Engineer: How does a small protein hold on to an exposed strand whose backbone offers hydrogen bonds, while the surface around it mixes greasy side chains with charged ones? That is the problem at this site on HslV, an ATP-dependent protease subunit from Leptospira interrogans.

The target sequence is: MPENKIRSTTILCVRKNGKVAIGGDGQVSMGNTVMKNTAKKIRRLYDGKILSGFAGSAADAFTLFELFEKKVQEFGGSLSRSAVELAREWRTDRMLRRLEALLIVADKEESFLISGTGDVISPDEGVIAIGSGGNYALAAARALYDHTNLSPKEIVESSMKIAADICIYTNNHITLEEIL

The starting minibinder, of 69 residues, is: MRLLRRARRGEYRLALYRAEGFVRVRAVGPDGPIFYVYFYVPVGYELTEDEQDAIFDRAHEVVVAFRAQ

The predicted pose of the binder on its target:
């Protein structure tokens, strides 16, 4: 792996029984060096109705989320239409296509992963994870989702802790937001 | 959403649906995992069969890449 690769780290989004939660750790790493332990990679958008998280550059992600909010307003609150429109503009606009991030957005109804290659994807189970510890968080979350009565918040908390124990790029400084 | 067409790519069964401003591909894997991949399509634009095939190809690539990470 390149020594100057920035890893911004693990995001997990869980939707179950009409509730959704998203969590992210605070670690940002460059190669073998921890650059920050308290990064906030989760925020609410659109008057709190949309949960968001990112992996990659924070500056790039915030630029894309600002644009995303404008598209949600333009398209009447439709998350799916807005995600597709963002992905198209991100891929085709000369200034935006250089931005590097993976984005998760979720509202009360839907959850999406959006990338700069123009991809908008949603797995059918209510779990999406990204980042260096993403697969660890995903595995834990799927097990808890299928086999317990835990809420999305509880699944995110427990799964992120497991990911932090396994992934050297994921810490235990968890930011969490939810829609009930 | 209106179903346009079904297809198979590799081990995935795919179904293409049309909505206003986009299409959605439902991809079902060999063990049953389901993924939805979305693509911009201008409002009112009618996709040709060749364009639908390209969408199926790309959706398959996206799902495979997502699973490989």
């Amino acid at each position: 792996m390149p020594e100057n690769k920035i890893r911004s780290t693990t995001i997990l989004c869980v939707r179950k029984n009409g509730k959704v939660a998203i969590g992210g750790d605070g670690q940002v790493s460059m190669g073998n060096t921890v650059m920050k332990n308290t990064a906030k990679k989760i925020r609410r958008l659109y008057d709190g109705k949309i949960l968001s998280g990112f992996a990659g550059s924070a500056a790039d992600a915030f630029t894309l989320f600002e644009l995303f909010e404008k598209k949600v307003q333009e398209f009447g609150g439709s998350l799916s239409r807005s995600a597709v429109e963002l992905a198209r503009e991100w891929r085709t606009d000369r200034m935006l296509r250089r931005l590097e991030a993976l984005l998760i957005v979720a509202d009360k109804e839907e959850s999406f992963l959006i990338s700069g290659t123009g991809d908008v994807i949603s797995p059918d189970e209510g779990v999406i994870a990204i980042g260096s510890g993403g697969n660890y968080a995903l595995a834990a979350a799927r097990a808890l989702y299928d086999h317990t009565n835990l809420s999305p918040k509880e699944i995110v908390e427990s799964s992120m802790k497991i990911a932090a124990d396994i992934c050297i790029y994921t810490n235990n400084h968890i930011t969490l937001e939810e829609i009930l | 959403m209106r179903l346009l067409r079904r297809a198979r790519r590799g081990e995935y069964r795919l179904a293409l649906y049309r909505a206003e401003g986009f299409v959605r591909v439902r991809a079902v894997g060999p063990d049953g995992p389901i993924f939805y991949v979305y693509f911009y399509v201008p409002v009112g634009y009618e996709l040709t069969e060749d364009e639908q095939d390209a969408i199926f190809d790309r959706a398959h690539e996206v799902v495979v890449a997502f699973r490989a990470q």

Analyst: The structures here are computed, so every effect on binding is a prediction and not a measurement. The binder's fourth strand pairs with the target backbone at V120, S122 and D124, and its helix lies against target L113, D119 and I121. Every residue we discuss numbered 80 or above is the target's. Each round starts from the parent sequence, the best design so far.

Engineer: What does F22→I do? That binder ring rests against target S80, R81 and V84.

Analyst: Predicted binding is about the same, so the parent sequence stays. I22 keeps R81 and V84, while binder Y38 picks up S80. A smaller hydrophobic side chain seems sufficient here.

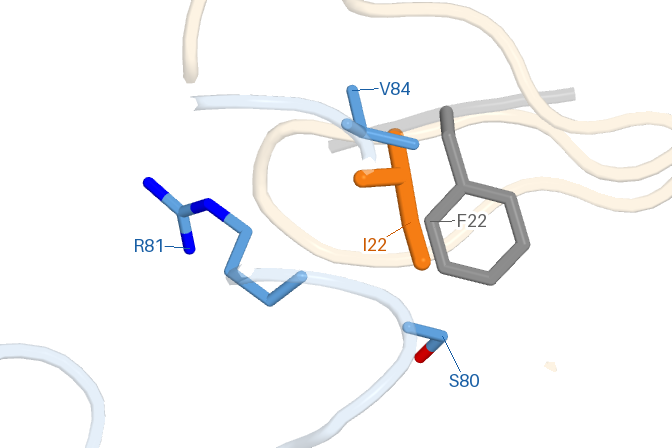
F22→I beside target S80, R81 and V84, with the old side chain gray, the new one orange and target residues blue. Dashes in these pictures mark polar contacts in a single prediction; only those that persist from model to model count as bonds in the text.

Engineer: And L14→M, in the second strand, where leucine has no lasting contact with the target?

Analyst: This design is predicted to bind more tightly and becomes the parent sequence. M14 makes no steady contact either, but binder Y38 gains S80, F66 gains I128, and Q69 trades its hydrogen bond with N135 for one to the A129 backbone. The effect is probably indirect, through how the binder sits.

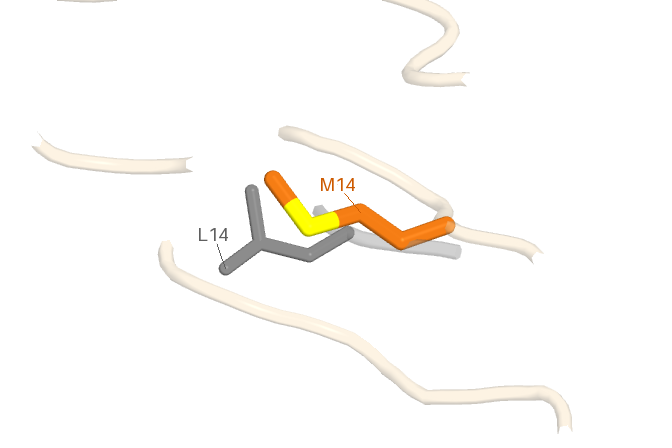
L14→M, with no target residue near enough to show.

Engineer: What about Y38→N + V63→Y? Y38 lies against target S80, V84, F112 and V120, hydrogen-bonds to E110, and pairs its backbone with V120. V63, in the helix, just grazes I121.

Analyst: The pair is predicted to bind much more weakly. N38 holds only V120, Y63 finds no stable partner, and binder V37 loses I121. Removing the broad aromatic contact is a plausible cause, though this round cannot separate the replacements.

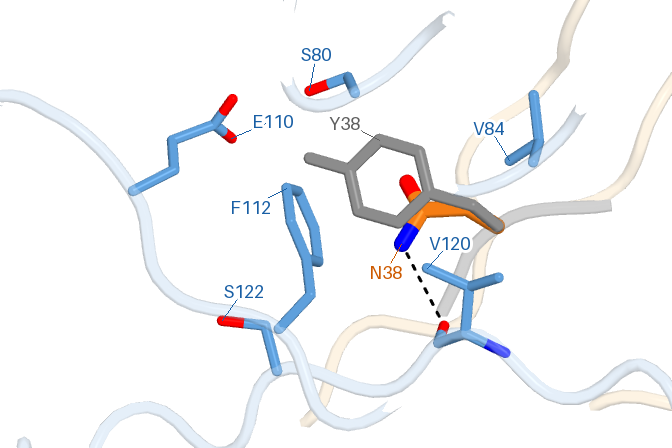
Y38→N among target S80, V84, E110, F112 and V120.

Engineer: Then what of V63→F alone, at that same glancing contact with I121?

Analyst: It is predicted to bind much more weakly. F63 has no steady target contact, and binder F35 and V37 both come off I121. Both aromatic replacements at 63 coincide with V37 losing that contact, which suggests that a large ring disturbs the packing between helix and strand.

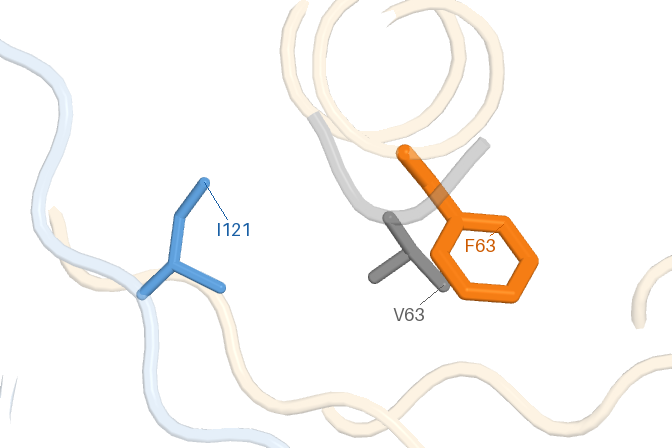
V63→F near target I121.

Engineer: How does F35→D fare? The phenylalanine, on the pairing strand, covers target I121 and P123.

Analyst: The aspartate version is predicted to bind more weakly. D35 keeps I121 but loses P123, and binder V62, F66 and Q69 each lose a contact, although R67 gains a salt bridge to E125. A short, charged side chain is probably a poor cover for this nonpolar patch.

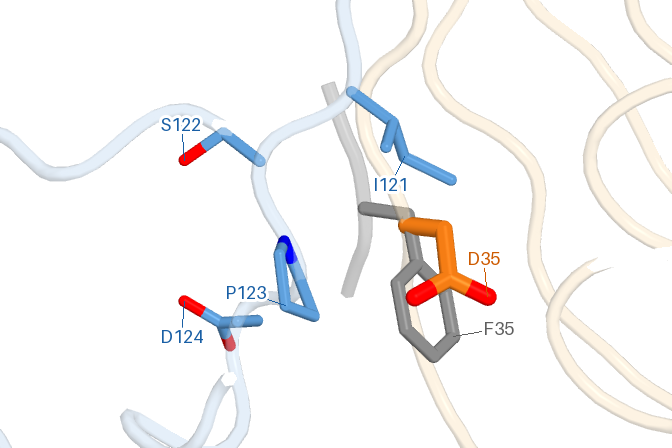
F35→D beside target I121, S122, P123 and D124.

Engineer: Y38→G removes the side chain that reaches S80, V84, E110, F112 and V120. What follows?

Analyst: With glycine, the design is predicted to bind much more weakly. The backbone hydrogen bond to V120 survives, but the side-chain contacts vanish, and a new salt bridge from binder R24 to E110 does not compensate. This single replacement indicates that the tyrosine contributes well beyond strand pairing.

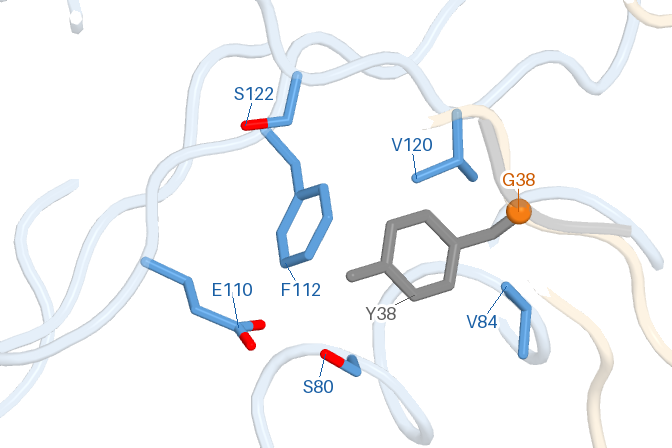
Y38→G among target S80, V84, E110, F112 and V120.

Engineer: And V43→S, at a loop residue that only brushes target R81?

Analyst: That variant is predicted to bind more weakly. S43 brushes R81 just as lightly, while binder F66 loses I128 and Q69 loses its bond to A129. The local contacts do not explain the result.

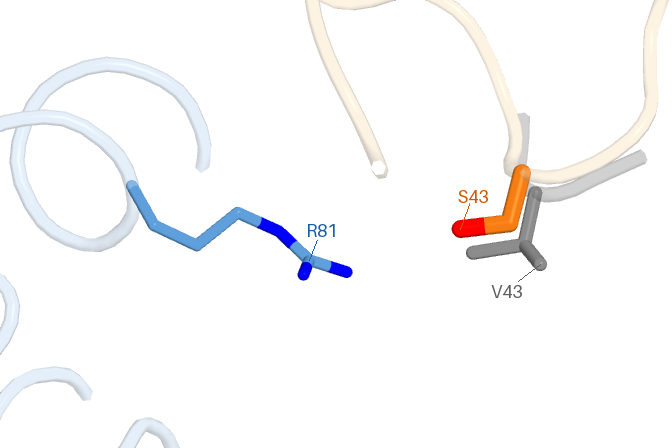
V43→S near target R81.

Engineer: Take I34→S + Y40→K. I34 touches target D124 and pairs with its backbone, and Y40 lies across V84, E85 and R88.

Analyst: Together they give a design predicted to bind much more weakly. Yet S34 retains both D124 interactions, and K40 keeps the tyrosine's partners while adding a salt bridge to E85. Elsewhere, binder E20 loses R81, Y38 loses S80 and F66 loses I128. Serine may support the strand less well, or lysine may pack less snugly than a ring. Either way, an added charge pair guarantees nothing.

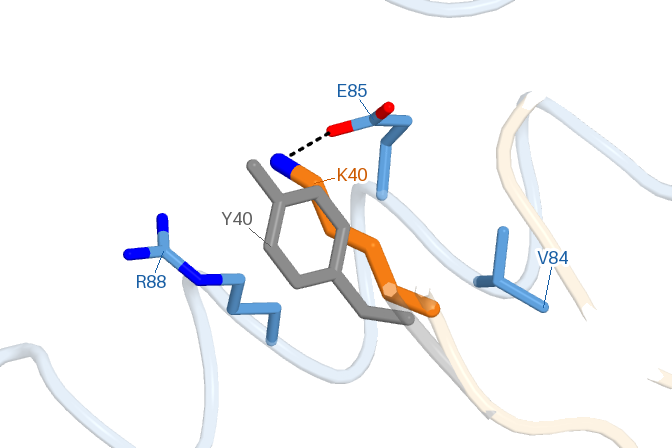
Y40→K beside target V84, E85 and R88.

Engineer: What happens with Y38→Q + V62→A? The tyrosine spans the patch around target V84 and F112, and V62 presses on D119 and I121 from the helix.

Analyst: This combination is predicted to bind much more weakly. Q38 keeps F112 and V120 and hydrogen-bonds to S80, but loses V84 and E110. A62 hardly reaches the valine's partners. Both replacements thin the packing, so either could be responsible.

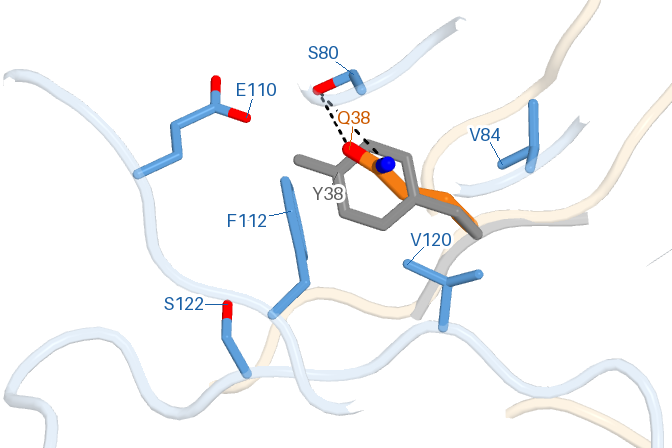
Y38→Q among target S80, V84, E110, F112 and V120.

Engineer: How about I34→S + Q69→R? I34 sits on target D124, and the terminal Q69 hydrogen-bonds to the A129 backbone.

Analyst: The result is predicted to bind much more weakly. S34 again keeps its contacts, while R69 loses the hydrogen bond and merely skims L102, L113, N135 and L138. Binder Y36 also slips off D124. Both rounds containing S34 fare badly, which casts suspicion on it without isolating it.

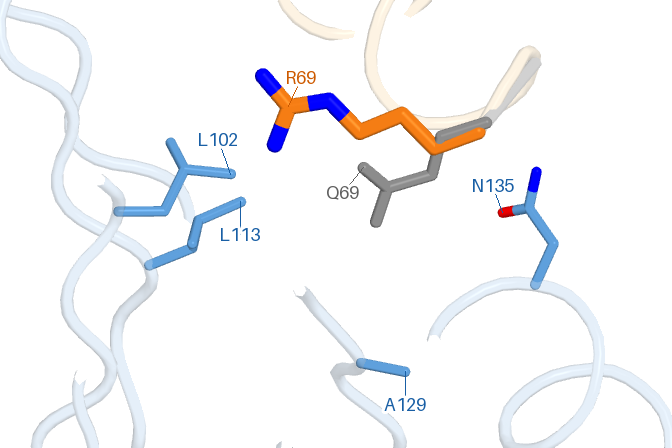
Q69→R near target L102, L113, A129 and N135.

Engineer: And Y36→V? This tyrosine pairs its backbone with target S122 and leans on D124.

Analyst: With valine there, the binder is predicted to bind much more weakly. The backbone bond remains, but the D124 contact goes, as do contacts from binder V62, F66 and Q69. Valine generally suits strands, so the likelier problem is the loss of the ring, which may help seat the binder.

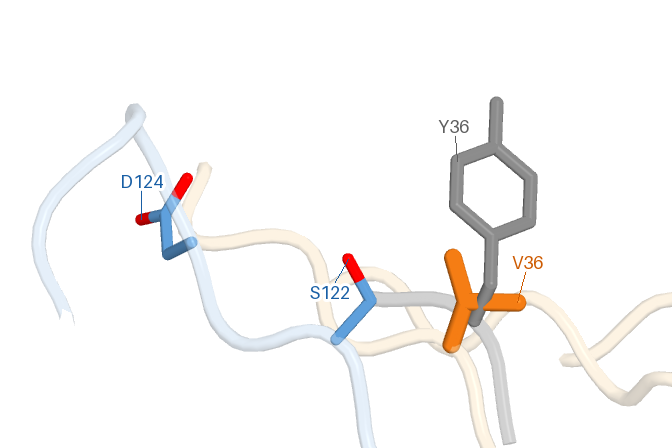
Y36→V beside target S122 and D124.

Engineer: What comes of P33→K + F35→Y? P33 has no regular partner on the target, and F35 covers I121 and P123.

Analyst: The pair is predicted to bind more tightly, and both replacements enter the parent sequence. K33 makes no steady contact, and Y35 covers the same residues as before, so the contacts offer no explanation. Replacing proline might let the strand adopt a more regular shape, but that is an inference.

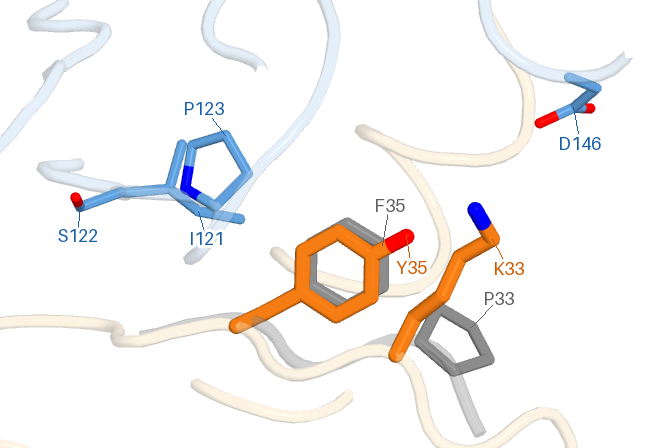
P33→K + F35→Y with target I121, S122, P123 and D146.

Engineer: Does H60→A change anything? That helix histidine has no persistent target contact.

Analyst: Predicted binding is essentially unchanged, and the parent sequence keeps H60. Alanine does not engage the target either, so the histidine side chain appears to contribute little.

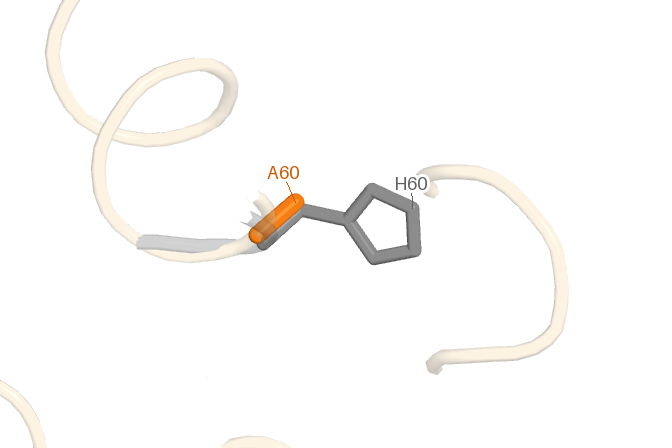
H60→A, with no target residue close enough to draw.

Engineer: Consider E20→Y + F22→L + Q69→V. The loop backbone at E20 bonds to target R81, F22 touches R81 and V84, and Q69 bonds to A129 while resting on L138.

Analyst: This design is predicted to bind more weakly. Y20 and L22 preserve their positions' contacts, whereas V69 loses the hydrogen bond and only grazes N135 and L138. That lost bond is a possible cause, though the other replacements could contribute.

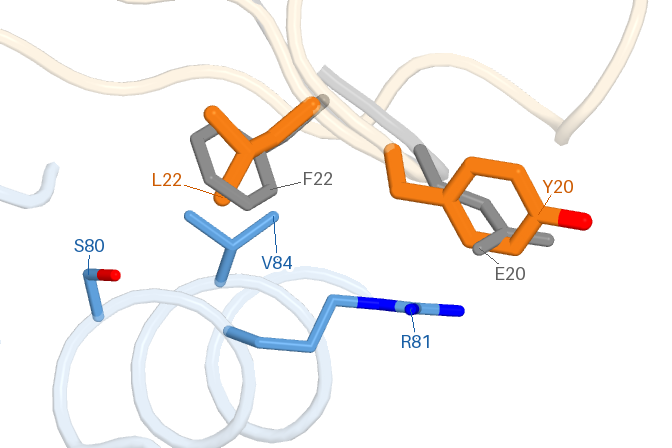
E20→Y + F22→L beside target S80, R81 and V84.

Engineer: What is the effect of Y36→R + F66→V? Y36 pairs with the backbone of target S122 and rests on D124, while F66, in the helix, nestles among L113, I121, P123 and I128.

Analyst: The combination is predicted to bind much more weakly. R36 keeps the backbone bond but loses D124, forming no salt bridge despite the opposite charge, and V66 reaches only I121. Binder Y35 also comes off I121, and Y38 loses its bond to E110. Giving up either ring could explain the drop, and the result agrees with that of Y36→V.

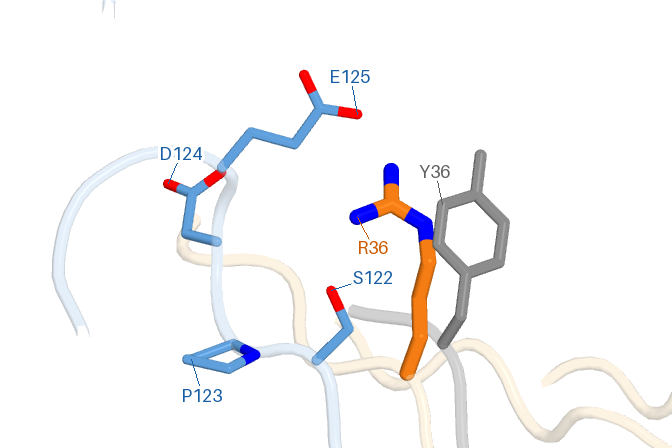
Y36→R beside target S122, P123, D124 and E125.

Engineer: And F22→W + V37→R + R67→M? F22 meets target R81 and V84, V37 sits against I121, and R67 lightly touches R142.

Analyst: The variant is predicted to bind much more weakly, and its placement on the target is too uncertain to describe new contacts. Putting a long, charged arginine into the nonpolar packing around I121 could be costly, but no single replacement can be blamed.

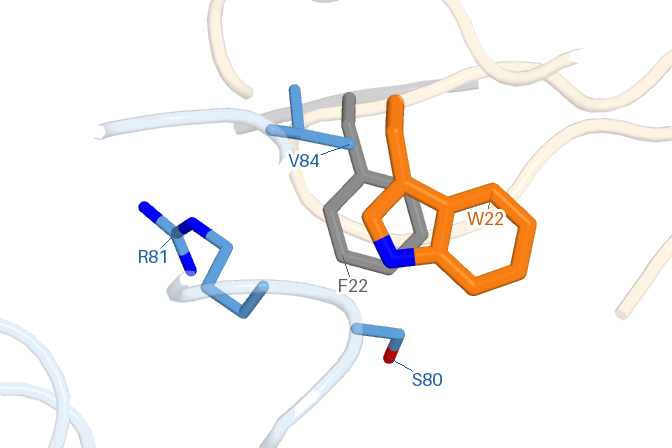
F22→W with target S80, R81 and V84.

Engineer: What about Y35→F + V41→A? Y35 covers target I121 and P123, while V41, in a loop, has no settled contact.

Analyst: It is predicted to bind about as tightly as the parent sequence, which stays as it is. F35 covers the same residues, and A41 gains no partner. The hydroxyl at 35 therefore seems dispensable, hinting that K33 matters in the earlier gain, although the accompanying V41→A leaves that open.

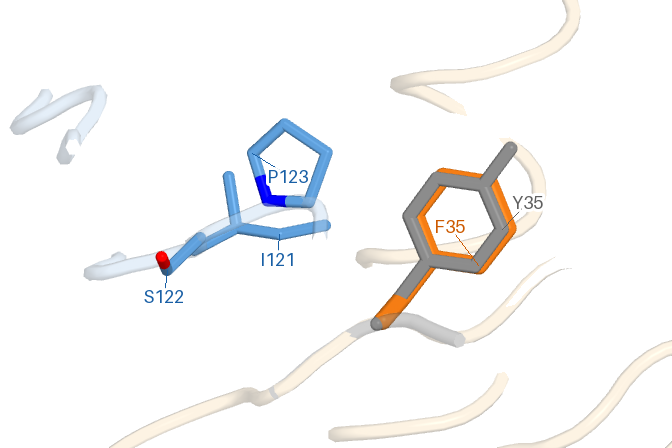
Y35→F beside target I121, S122 and P123.

Engineer: How does G29→A + D50→A + Q52→K turn out? G29 is in the third strand and the others are in the helix, all without steady target contacts.

Analyst: This design is predicted to bind more tightly and becomes the parent sequence. None of the new residues engages the target, so contacts do not account for the gain. The fold may benefit, since alanine is less flexible than glycine and favors a helix more than aspartate does, but the individual effects are unknown.

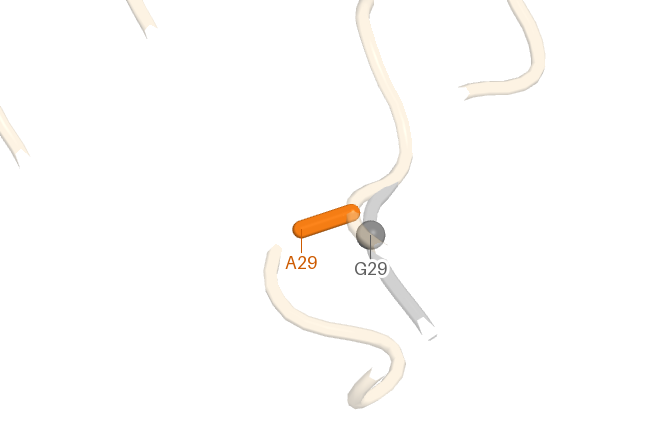
G29→A, with no target residue within drawing distance.

Engineer: Which design is best overall?

Analyst: That one, carrying L14→M + G29→A + P33→K + F35→Y + D50→A + Q52→K. It is predicted to bind much more tightly than the start, with a confidently modelled interface.

Its sequence is: MRLLRRARRGEYRMALYRAEGFVRVRAVAPDGKIYYVYFYVPVGYELTEAEKDAIFDRAHEVVVAFRAQ

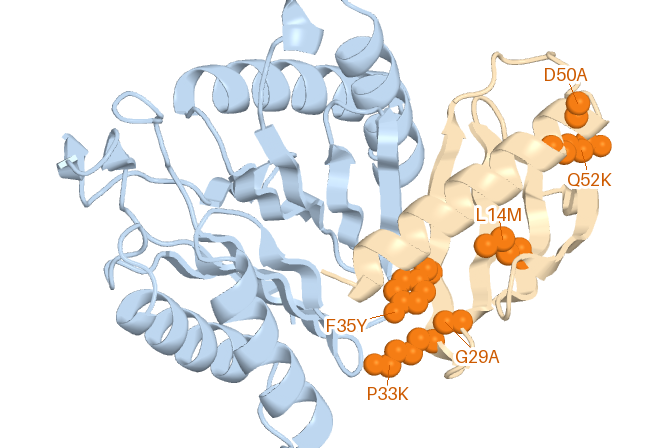
The whole final complex, with the target pale blue, the binder pale orange and side chains that differ from the start as orange spheres.

Engineer: So what does this target want from a binder?

Analyst: The predictions favor a strand whose positions 34, 36 and 38 pair with the backbone of target D124, S122 and V120, with substantial side chains covering the surface alongside. Tyrosine is favored at 38, spanning V84, F112 and V120 and bonding to E110, and at 36, against D124. Position 35 takes either phenylalanine or tyrosine over I121 and P123, and 22 accepts phenylalanine or isoleucine.

On less direct evidence, from combined replacements, they favor keeping I34 and Y40, the hydrophobic V37, V62 and F66 around target I121, and a hydrogen-bonding glutamine at 69. Binder R58 forms a salt bridge with D119, but its importance is untested.

They argue against giving up the rings at 36 or 38, and against aspartate at 35, an aromatic at 63 and serine at 43. Apart from F35→Y, every retained replacement lacks a steady target contact, so the predictions favor preserving the aromatic binding face while refining the scaffold behind it.